# Side-chain replacements in a minibinder against a LuxR family regulator

A binder for this site on a LuxR family transcriptional regulatory protein from Nitrobacteraceae must cover a nonpolar patch bordered by charged and hydrogen-bonding groups. Burying nonpolar surface is generally favorable, but polar groups that lose their water in the process need new partners. The structures described here are models, and every stated effect on binding comes from calculation rather than measurement.

Target sequence: MNVQNHALTDRQQAVCDLLIQGLSNKEISERLGISHRTVEAHRVAVFRKYGVRNVVELVRILLSTKGEVHG

Starting binder, 80 residues: SILGMIRRNYELQVRRFRRALGAFIRTAERTERAQRAGASPGQNRRNQRRLNRVARHVERKERRYDEAEEALHEAEIAMQ

Predicted complex (target, then binder):
């Protein structure tokens, strides 16, 4: 299965990267120049695309995929 | 003020969550390195149990952060 079948939009990827660093919705909003509500919408979309419920589960998948990705 | 107190609590829960998430990530990386380095099945099982305990701690902190964010949102709406 191709990992890119779960590909995030550019904005969703940017939010995902900052989420796993532990940035708050406010900090992400300031960093990306988007509203707090837009950040929350992207956070929900990221969680949905990976089938996870929280940042801990997201990090587990990303670490596991990173170690198993070929090419 | 009450709104100020809610904002202060929100900032506290953000810091606690971030700290806990960092610890989880470091623990997960150590667990992965040990597995790659050939840790025994028993060692890997012990490492996974520890990682799961840290994960539950982060999940508790995430819930508190989510609750604090909701409380702040509700308080801000009430002031409009």
């Amino acid at each position: 299965m191709n990992v890119q079948n779960h590909a995030l939009t550019d904005r969703q990827q940017a939010v995902c990267d900052l989420l796993i660093q532990g940035l708050s919705n406010k900090e992400i909003s300031e960093r990306l120049g988007i509203s707090h509500r837009t950040v929350e919408a992207h956070r929900v979309a990221v969680f949905r695309k990976y089938g996870v419920r929280n940042v801990v589960e997201l990090v587990r998948i990303l670490l596991s995929t990173k170690g198993e990705v070929h090419g | 003020s009450i709104l100020g107190m809610i904002r202060r609590n929100y900032e506290l829960q953000v810091r606690r969550f971030r700290r806990a998430l960092g610890a989880f990530i470091r623990t997960a990386e150590r667990t992965e390195r040990a597995q790659r380095a050939g840790a025994s099945p028993g060692q890997n099982r012990r490492n996974q149990r520890r990682l799961n305990r840290v994960a539950r701690h982060v999940e508790r902190k995430e819930r508190r952060y989510d609750e604090a964010e909701e409380a702040l949102h509700e308080a801000e709406i009430a002031m409009q």

The binder presents two helices. From the first, Phe17, Leu21, Phe24 and Ile25 cover the target's Ile20, Val55, Val56 and Val59, while Arg18 pairs with the target's Glu27. From the second, Glu62 and Asp66 form salt bridges with the target's Arg43, and Tyr65 and Glu69 hydrogen-bond to its Asn25. Each variant is made from, and compared with, the best design so far, called the incumbent.

1. With glutamate in place of Tyr10 and lysine in place of Glu62, predicted affinity falls. Tyr10, on the first helix, only grazes target residues Ser24 to Lys26, whereas Glu62 pairs with the target's Arg43 and hydrogen-bonds to its Val55 backbone. The variant cannot be placed reliably on the target. A positive charge facing Arg43 is a plausible cause, but the two replacements are not separated, and neither is kept.

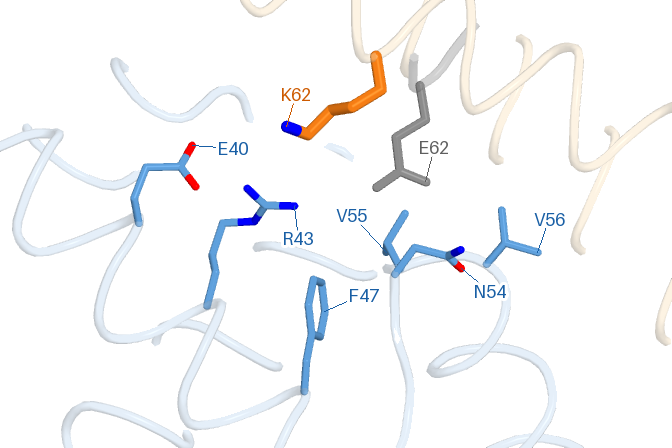
Lysine (orange) in place of binder Glu62 (gray), with target residues in blue, including Arg43, Asn54 and Val55. In every panel, a dashed line is a polar contact in that particular model; the description keeps to bonds found in a majority of the models.

2. Glutamate in place of Arg50 is predicted to be tolerated. Neither side chain at this second-helix position makes a lasting contact with the target, which probably explains why even a charge reversal matters so little. The starting design remains the incumbent.

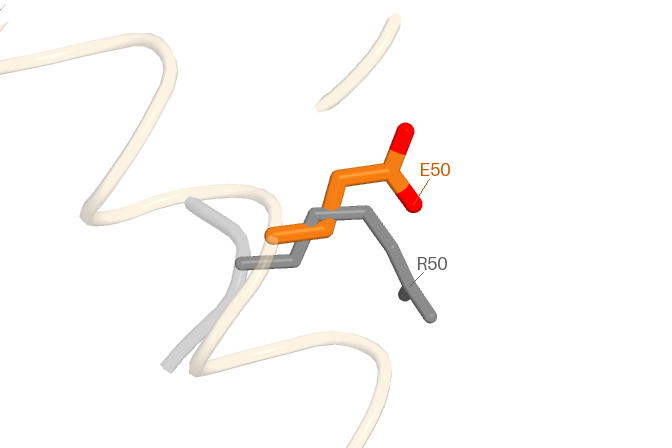
Glutamate in place of binder Arg50, with no target residue near enough to draw.

3. Isoleucine in place of Val58 is predicted to be damaging. The valine, on the second helix, rests against the target's Val56, and the variant yields no dependable bound arrangement. Isoleucine is similarly nonpolar and branched but one carbon larger, so space may be limited here. Valine stays.

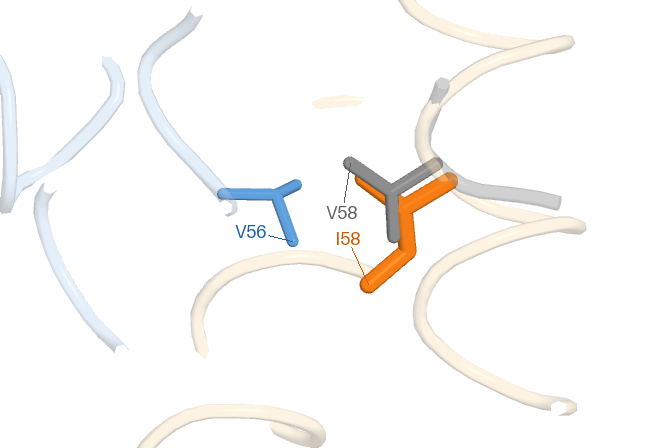
Isoleucine in place of binder Val58, beside target Val56.

4. Predicted affinity falls with arginine in place of Glu62. The model does not settle on a binding position, so the new contacts are unknown. Arginine, however, can neither form a salt bridge with the target's Arg43 nor accept a hydrogen bond from its Val55 backbone, and the loss of those roles is the likely cause. The incumbent is unchanged.

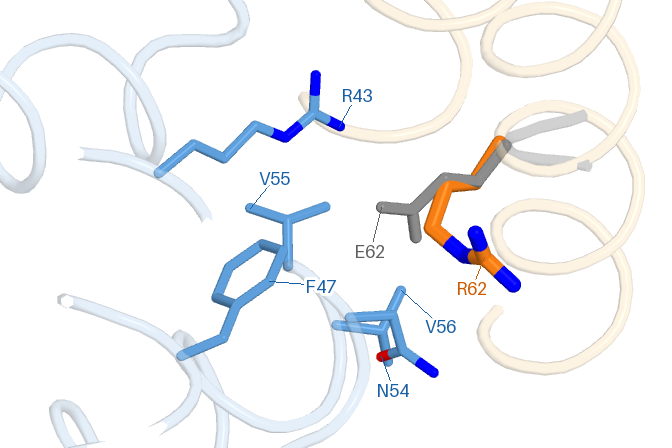
Arginine in place of binder Glu62, with target Arg43, Phe47 and Asn54 to Val56.

5. With tyrosine in place of Val58, predicted affinity falls sharply. Where valine meets the target's Val56, a large aromatic ring must now fit, and no reliable complex emerges. The penalty exceeds that for isoleucine, which supports the inference of crowding. The variant is set aside.

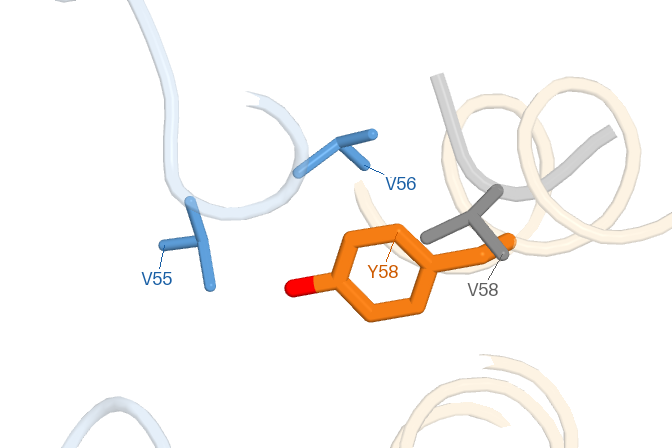
Tyrosine in place of binder Val58, beside target Val56.

6. With aspartate in place of Glu69, predicted affinity rises sharply. This second-helix residue keeps a hydrogen bond to the target's Asn25 and now also lies against its His36 and hydrogen-bonds to it. Both acids sit near the target's Glu40, so the gain seems to come from better placement of the shorter side chain's carboxylate rather than escape from repulsion. Although binder Arg18 loses some contact with target Gly22, this variant becomes the incumbent.

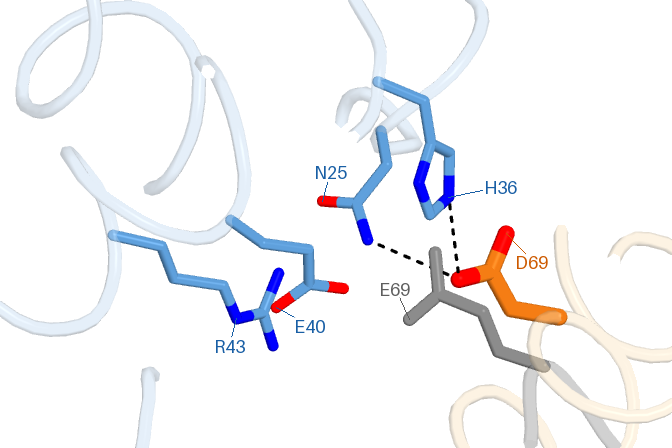
Aspartate in place of binder Glu69, with target Asn25, His36, Glu40 and Arg43.

7. Aspartate in place of Glu29, together with tyrosine in place of Glu62, is predicted to be severely damaging. Position 29, on the first helix, gives up only a faint contact with target Leu63. Tyr62 lies against the target's Arg43, Phe47 and Val55 and hydrogen-bonds to Arg43, but the salt bridge and backbone hydrogen bond are gone. Binder Leu21 also leaves target Val55, and binder Asp66 approaches the like-charged target Glu40. Added aromatic contact apparently cannot stand in for the carboxylate, though the pairing prevents firm attribution. Neither replacement is kept.

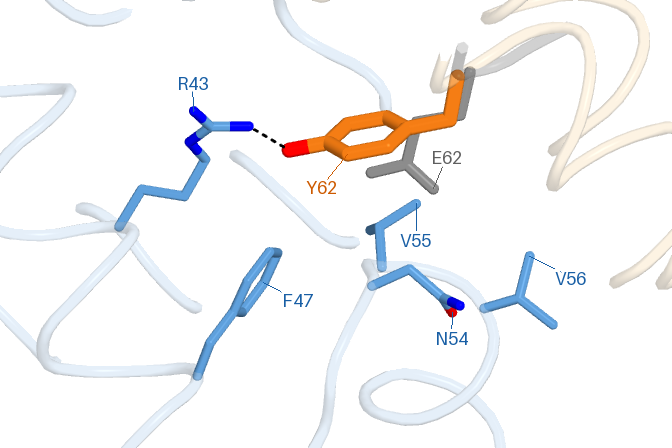
Tyrosine in place of binder Glu62, with target Arg43, Phe47 and Asn54 to Val56.

8. Alanine in place of Val58 is predicted to be advantageous. Contact with the target's Val56 becomes lighter, so extra burial at this position is an unlikely explanation. Taken with isoleucine and tyrosine, the result suggests that a smaller side chain lets the second helix sit more comfortably on the target. Ala58 joins Asp69 in the incumbent.

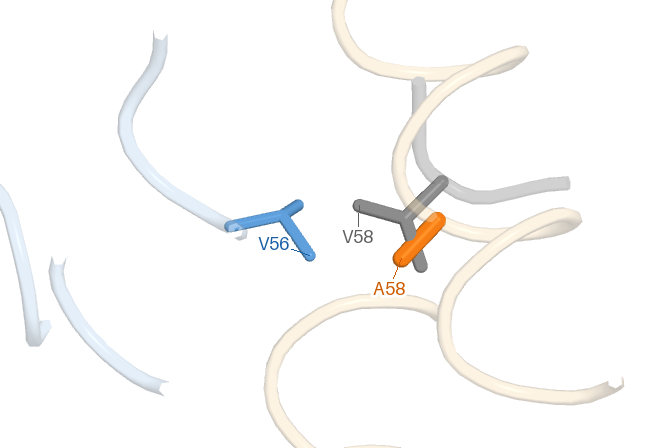
Alanine in place of binder Val58, beside target Val56.

9. Arginine in place of Glu62, now alongside Ala58 and Asp69, makes predicted affinity fall steeply. Arginine still lies against target residues Asn54 to Val56, but it loses the salt bridge to Arg43 and the hydrogen bonds to the Val55 and Val56 backbone. A new contact between binder Tyr10 and target Lys26 does not compensate. Filling this space appears insufficient without the matching polar chemistry, and Glu62 stays.

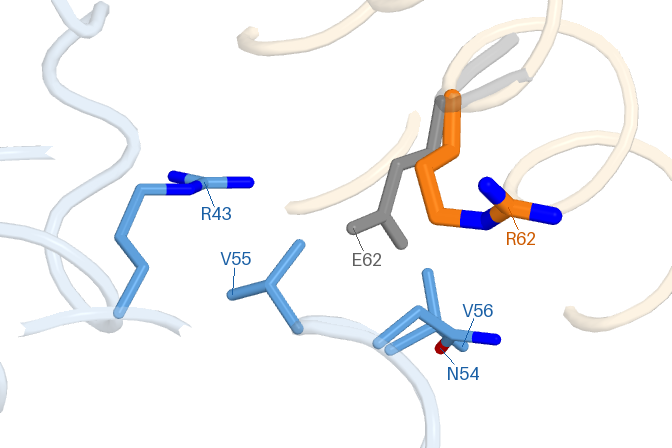
Arginine in place of binder Glu62, with target Arg43 and Asn54 to Val56.

10. Valine in place of Asp66 leaves predicted affinity about level. The salt bridge to the target's Arg43 gives way to a glancing contact, while binder Asp69 rests more closely against target His36. The two binder acids that share Arg43 thus seem unequal, with Asp66 dispensable while Glu62 is present. The incumbent stands.

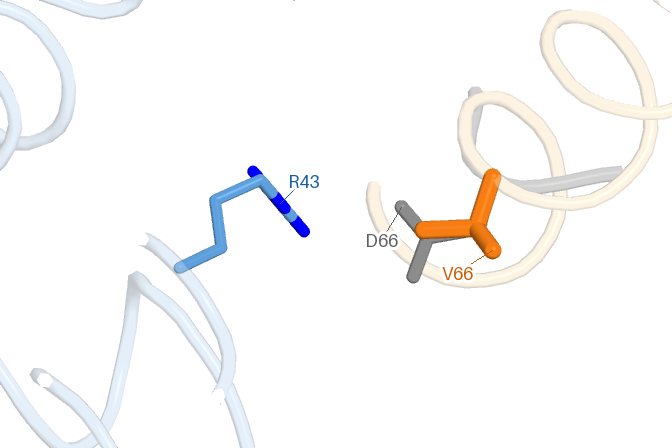
Valine in place of binder Asp66, beside target Arg43.

11. With leucine in place of Glu32 and methionine in place of Tyr65, predicted affinity rises. On the first helix, Leu32 just reaches the target's Leu63, where glutamate has no regular partner. On the second, Met65 keeps tyrosine's contact with target Ser24 but loses the hydrogen bond to the Asn25 backbone. Other binder residues adjust: Tyr10 settles against the target's Ser24 and Lys26, Phe17 meets its Gly22, Val14 leaves its Ser24, and Asp69 is no longer near its Glu40. The benefit may lie in this rearrangement, and neither replacement can be credited alone. Both enter the incumbent.

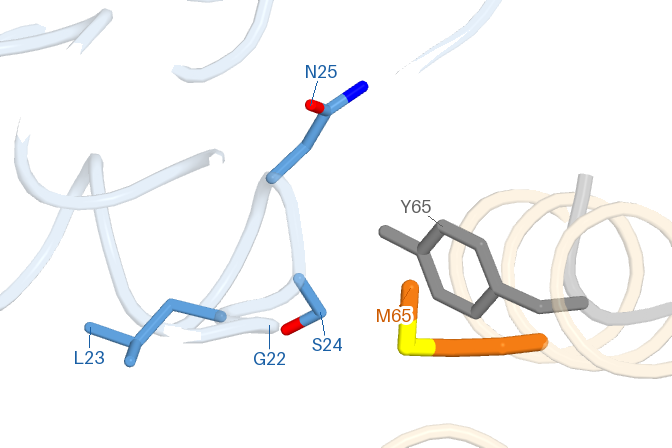
Methionine in place of binder Tyr65, with target residues Gly22 to Asn25.

12. Phenylalanine in place of Leu32 and tyrosine in place of Glu70 are predicted to be tolerated together. Phe32 makes fuller contact with the target's Leu63 and reaches its Ser64, while position 70, on the second helix, loses a slight contact with target His36. The effects may be small or may cancel, and neither replacement is carried forward.

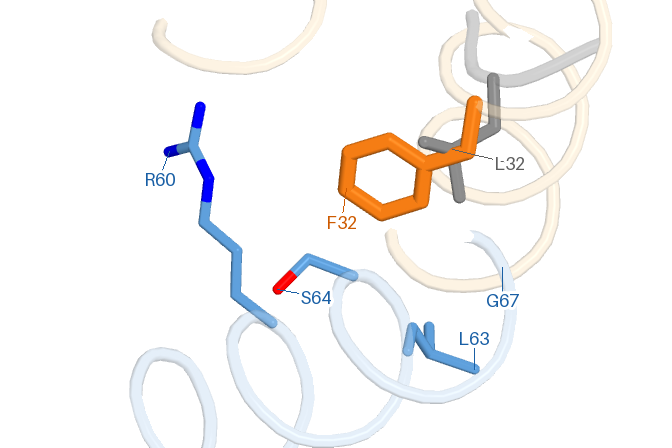
Phenylalanine in place of binder Leu32, with target Arg60, Leu63, Ser64 and Gly67.

13. Predicted affinity holds steady with tyrosine in place of Phe24. Either ring covers the target's Val56, Val59 and Arg60 from the first helix. Binder Gln48 and Asn52 lose their hydrogen bonds to that arginine, and binder Leu51 also parts from it, suggesting that the preserved ring contacts count for more than these links. Phe24 is retained.

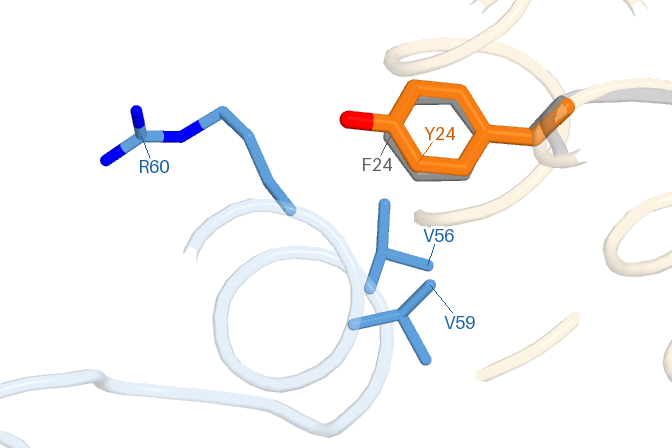
Tyrosine in place of binder Phe24, with target Val56, Val59 and Arg60.

14. Lysine in place of Glu29, combined with glutamate in place of Asp66, has little effect on predicted affinity. Lys29 gains contact with the target's Leu63, and Glu66 preserves the salt bridge to its Arg43 while lying along that side chain. Binder Glu59 meanwhile loses some contact with target Asn54. The longer side chains bring no net benefit and are not kept.

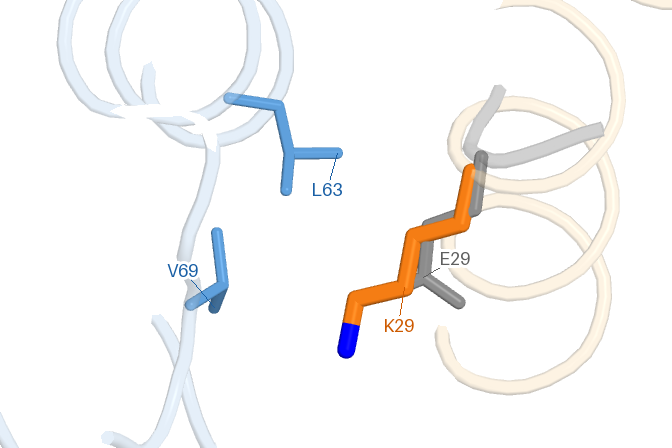
Lysine in place of binder Glu29, with target Leu63 and Val69.

15. Phenylalanine in place of His73 is predicted to be tolerated. Both rings, late in the second helix, rest against the target's His36, so this contact probably does not depend on the binder histidine's nitrogen atoms. The incumbent keeps His73.

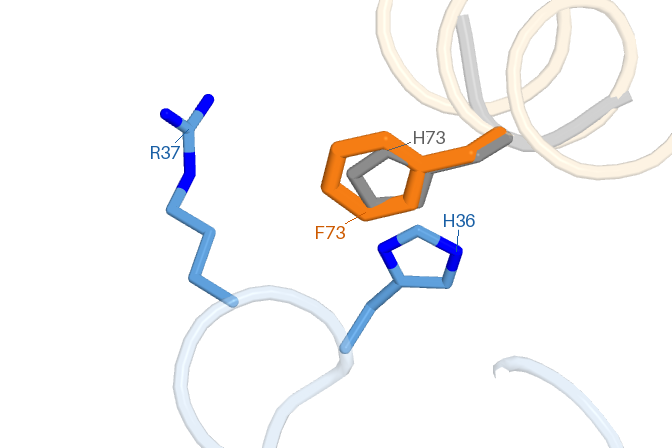
Phenylalanine in place of binder His73, with target His36 and Arg37.

16. With arginine in place of Glu59, predicted affinity is essentially unchanged. Both second-helix side chains lie against the target's Asn54 and Val56. Arginine removes a negative charge near target Glu57 but forfeits a hydrogen bond to Asn54, and the two effects may offset each other. Glu59 remains.

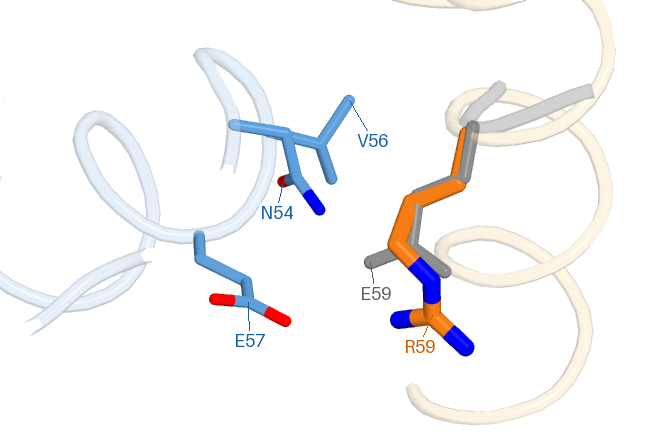
Arginine in place of binder Glu59, with target Asn54, Val56 and Glu57.

17. A variant with leucine in place of Glu29 and tyrosine in place of Gln48 roughly matches the incumbent in predicted affinity. Leu29 gains a marginal contact with the target's Leu63. On the second helix, Tyr48 only brushes target Arg60, to which glutamine hydrogen-bonds. That bond again seems inessential, and the incumbent stands.

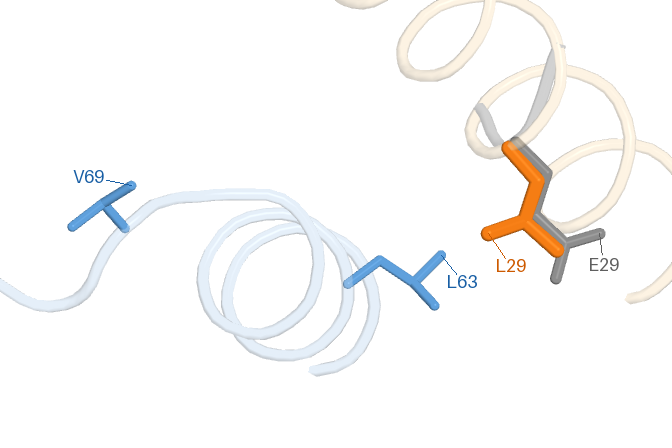
Leucine in place of binder Glu29, with target Leu63 and Val69.

18. Leucine in place of Glu29 with glutamate in place of Arg30 is predicted to be tolerated. Leu29 again skims the target's Leu63, and neither residue at position 30 engages the target consistently. These first-helix positions appear peripheral, and neither replacement is adopted.

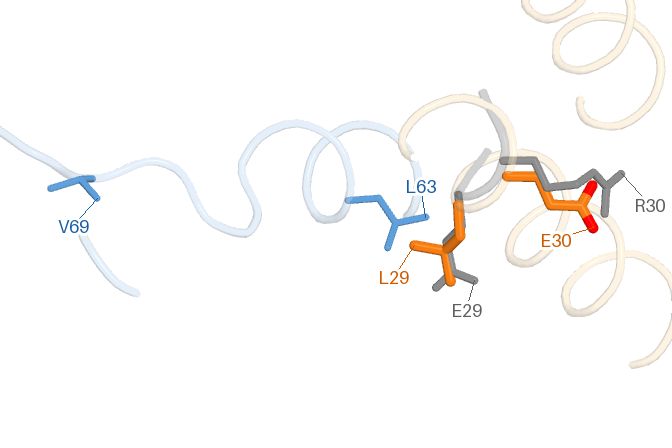
Leucine and glutamate in place of binder Glu29 and Arg30, with target Leu63 and Val69.

The best design overall is variant 11, which carries Leu32, Ala58, Met65 and Asp69. Its predicted affinity is far above that of the starting design, and its interface is modelled with confidence.

Final binder: SILGMIRRNYELQVRRFRRALGAFIRTAERTLRAQRAGASPGQNRRNQRRLNRVARHAERKERRMDEADEALHEAEIAMQ

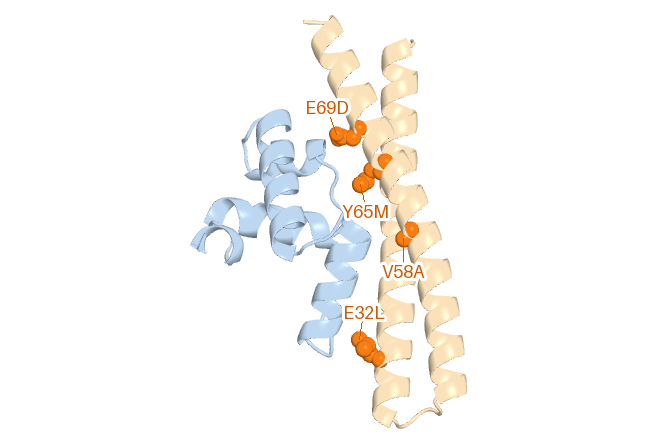
The whole final complex, with the target pale blue, the binder pale orange and side chains that differ from the start as orange spheres.

The predictions favor a binder that combines nonpolar cover with precisely placed acids. On the first helix, Phe17, Phe24 and Ile25 cover the target's Val55, Val56 and Val59, and Arg18 pairs with its Glu27. Of these binder positions only 24 is varied, and it accepts tyrosine as well. On the second helix, the models favor glutamate at 62 to engage both the target's Arg43 and its Val55 and Val56 backbone, the short aspartate at 69 beside the target's Asn25 and His36, and a small residue such as alanine at 58. Leu32 and Met65 are favored as a pair.

The changes to avoid, by these predictions, are added bulk at binder position 58 and loss of the carboxylate at 62. Positions 50, 59, 66 and 73 tolerate the replacements tried, and variants that add further contact around the target's Leu63 show no further predicted gain.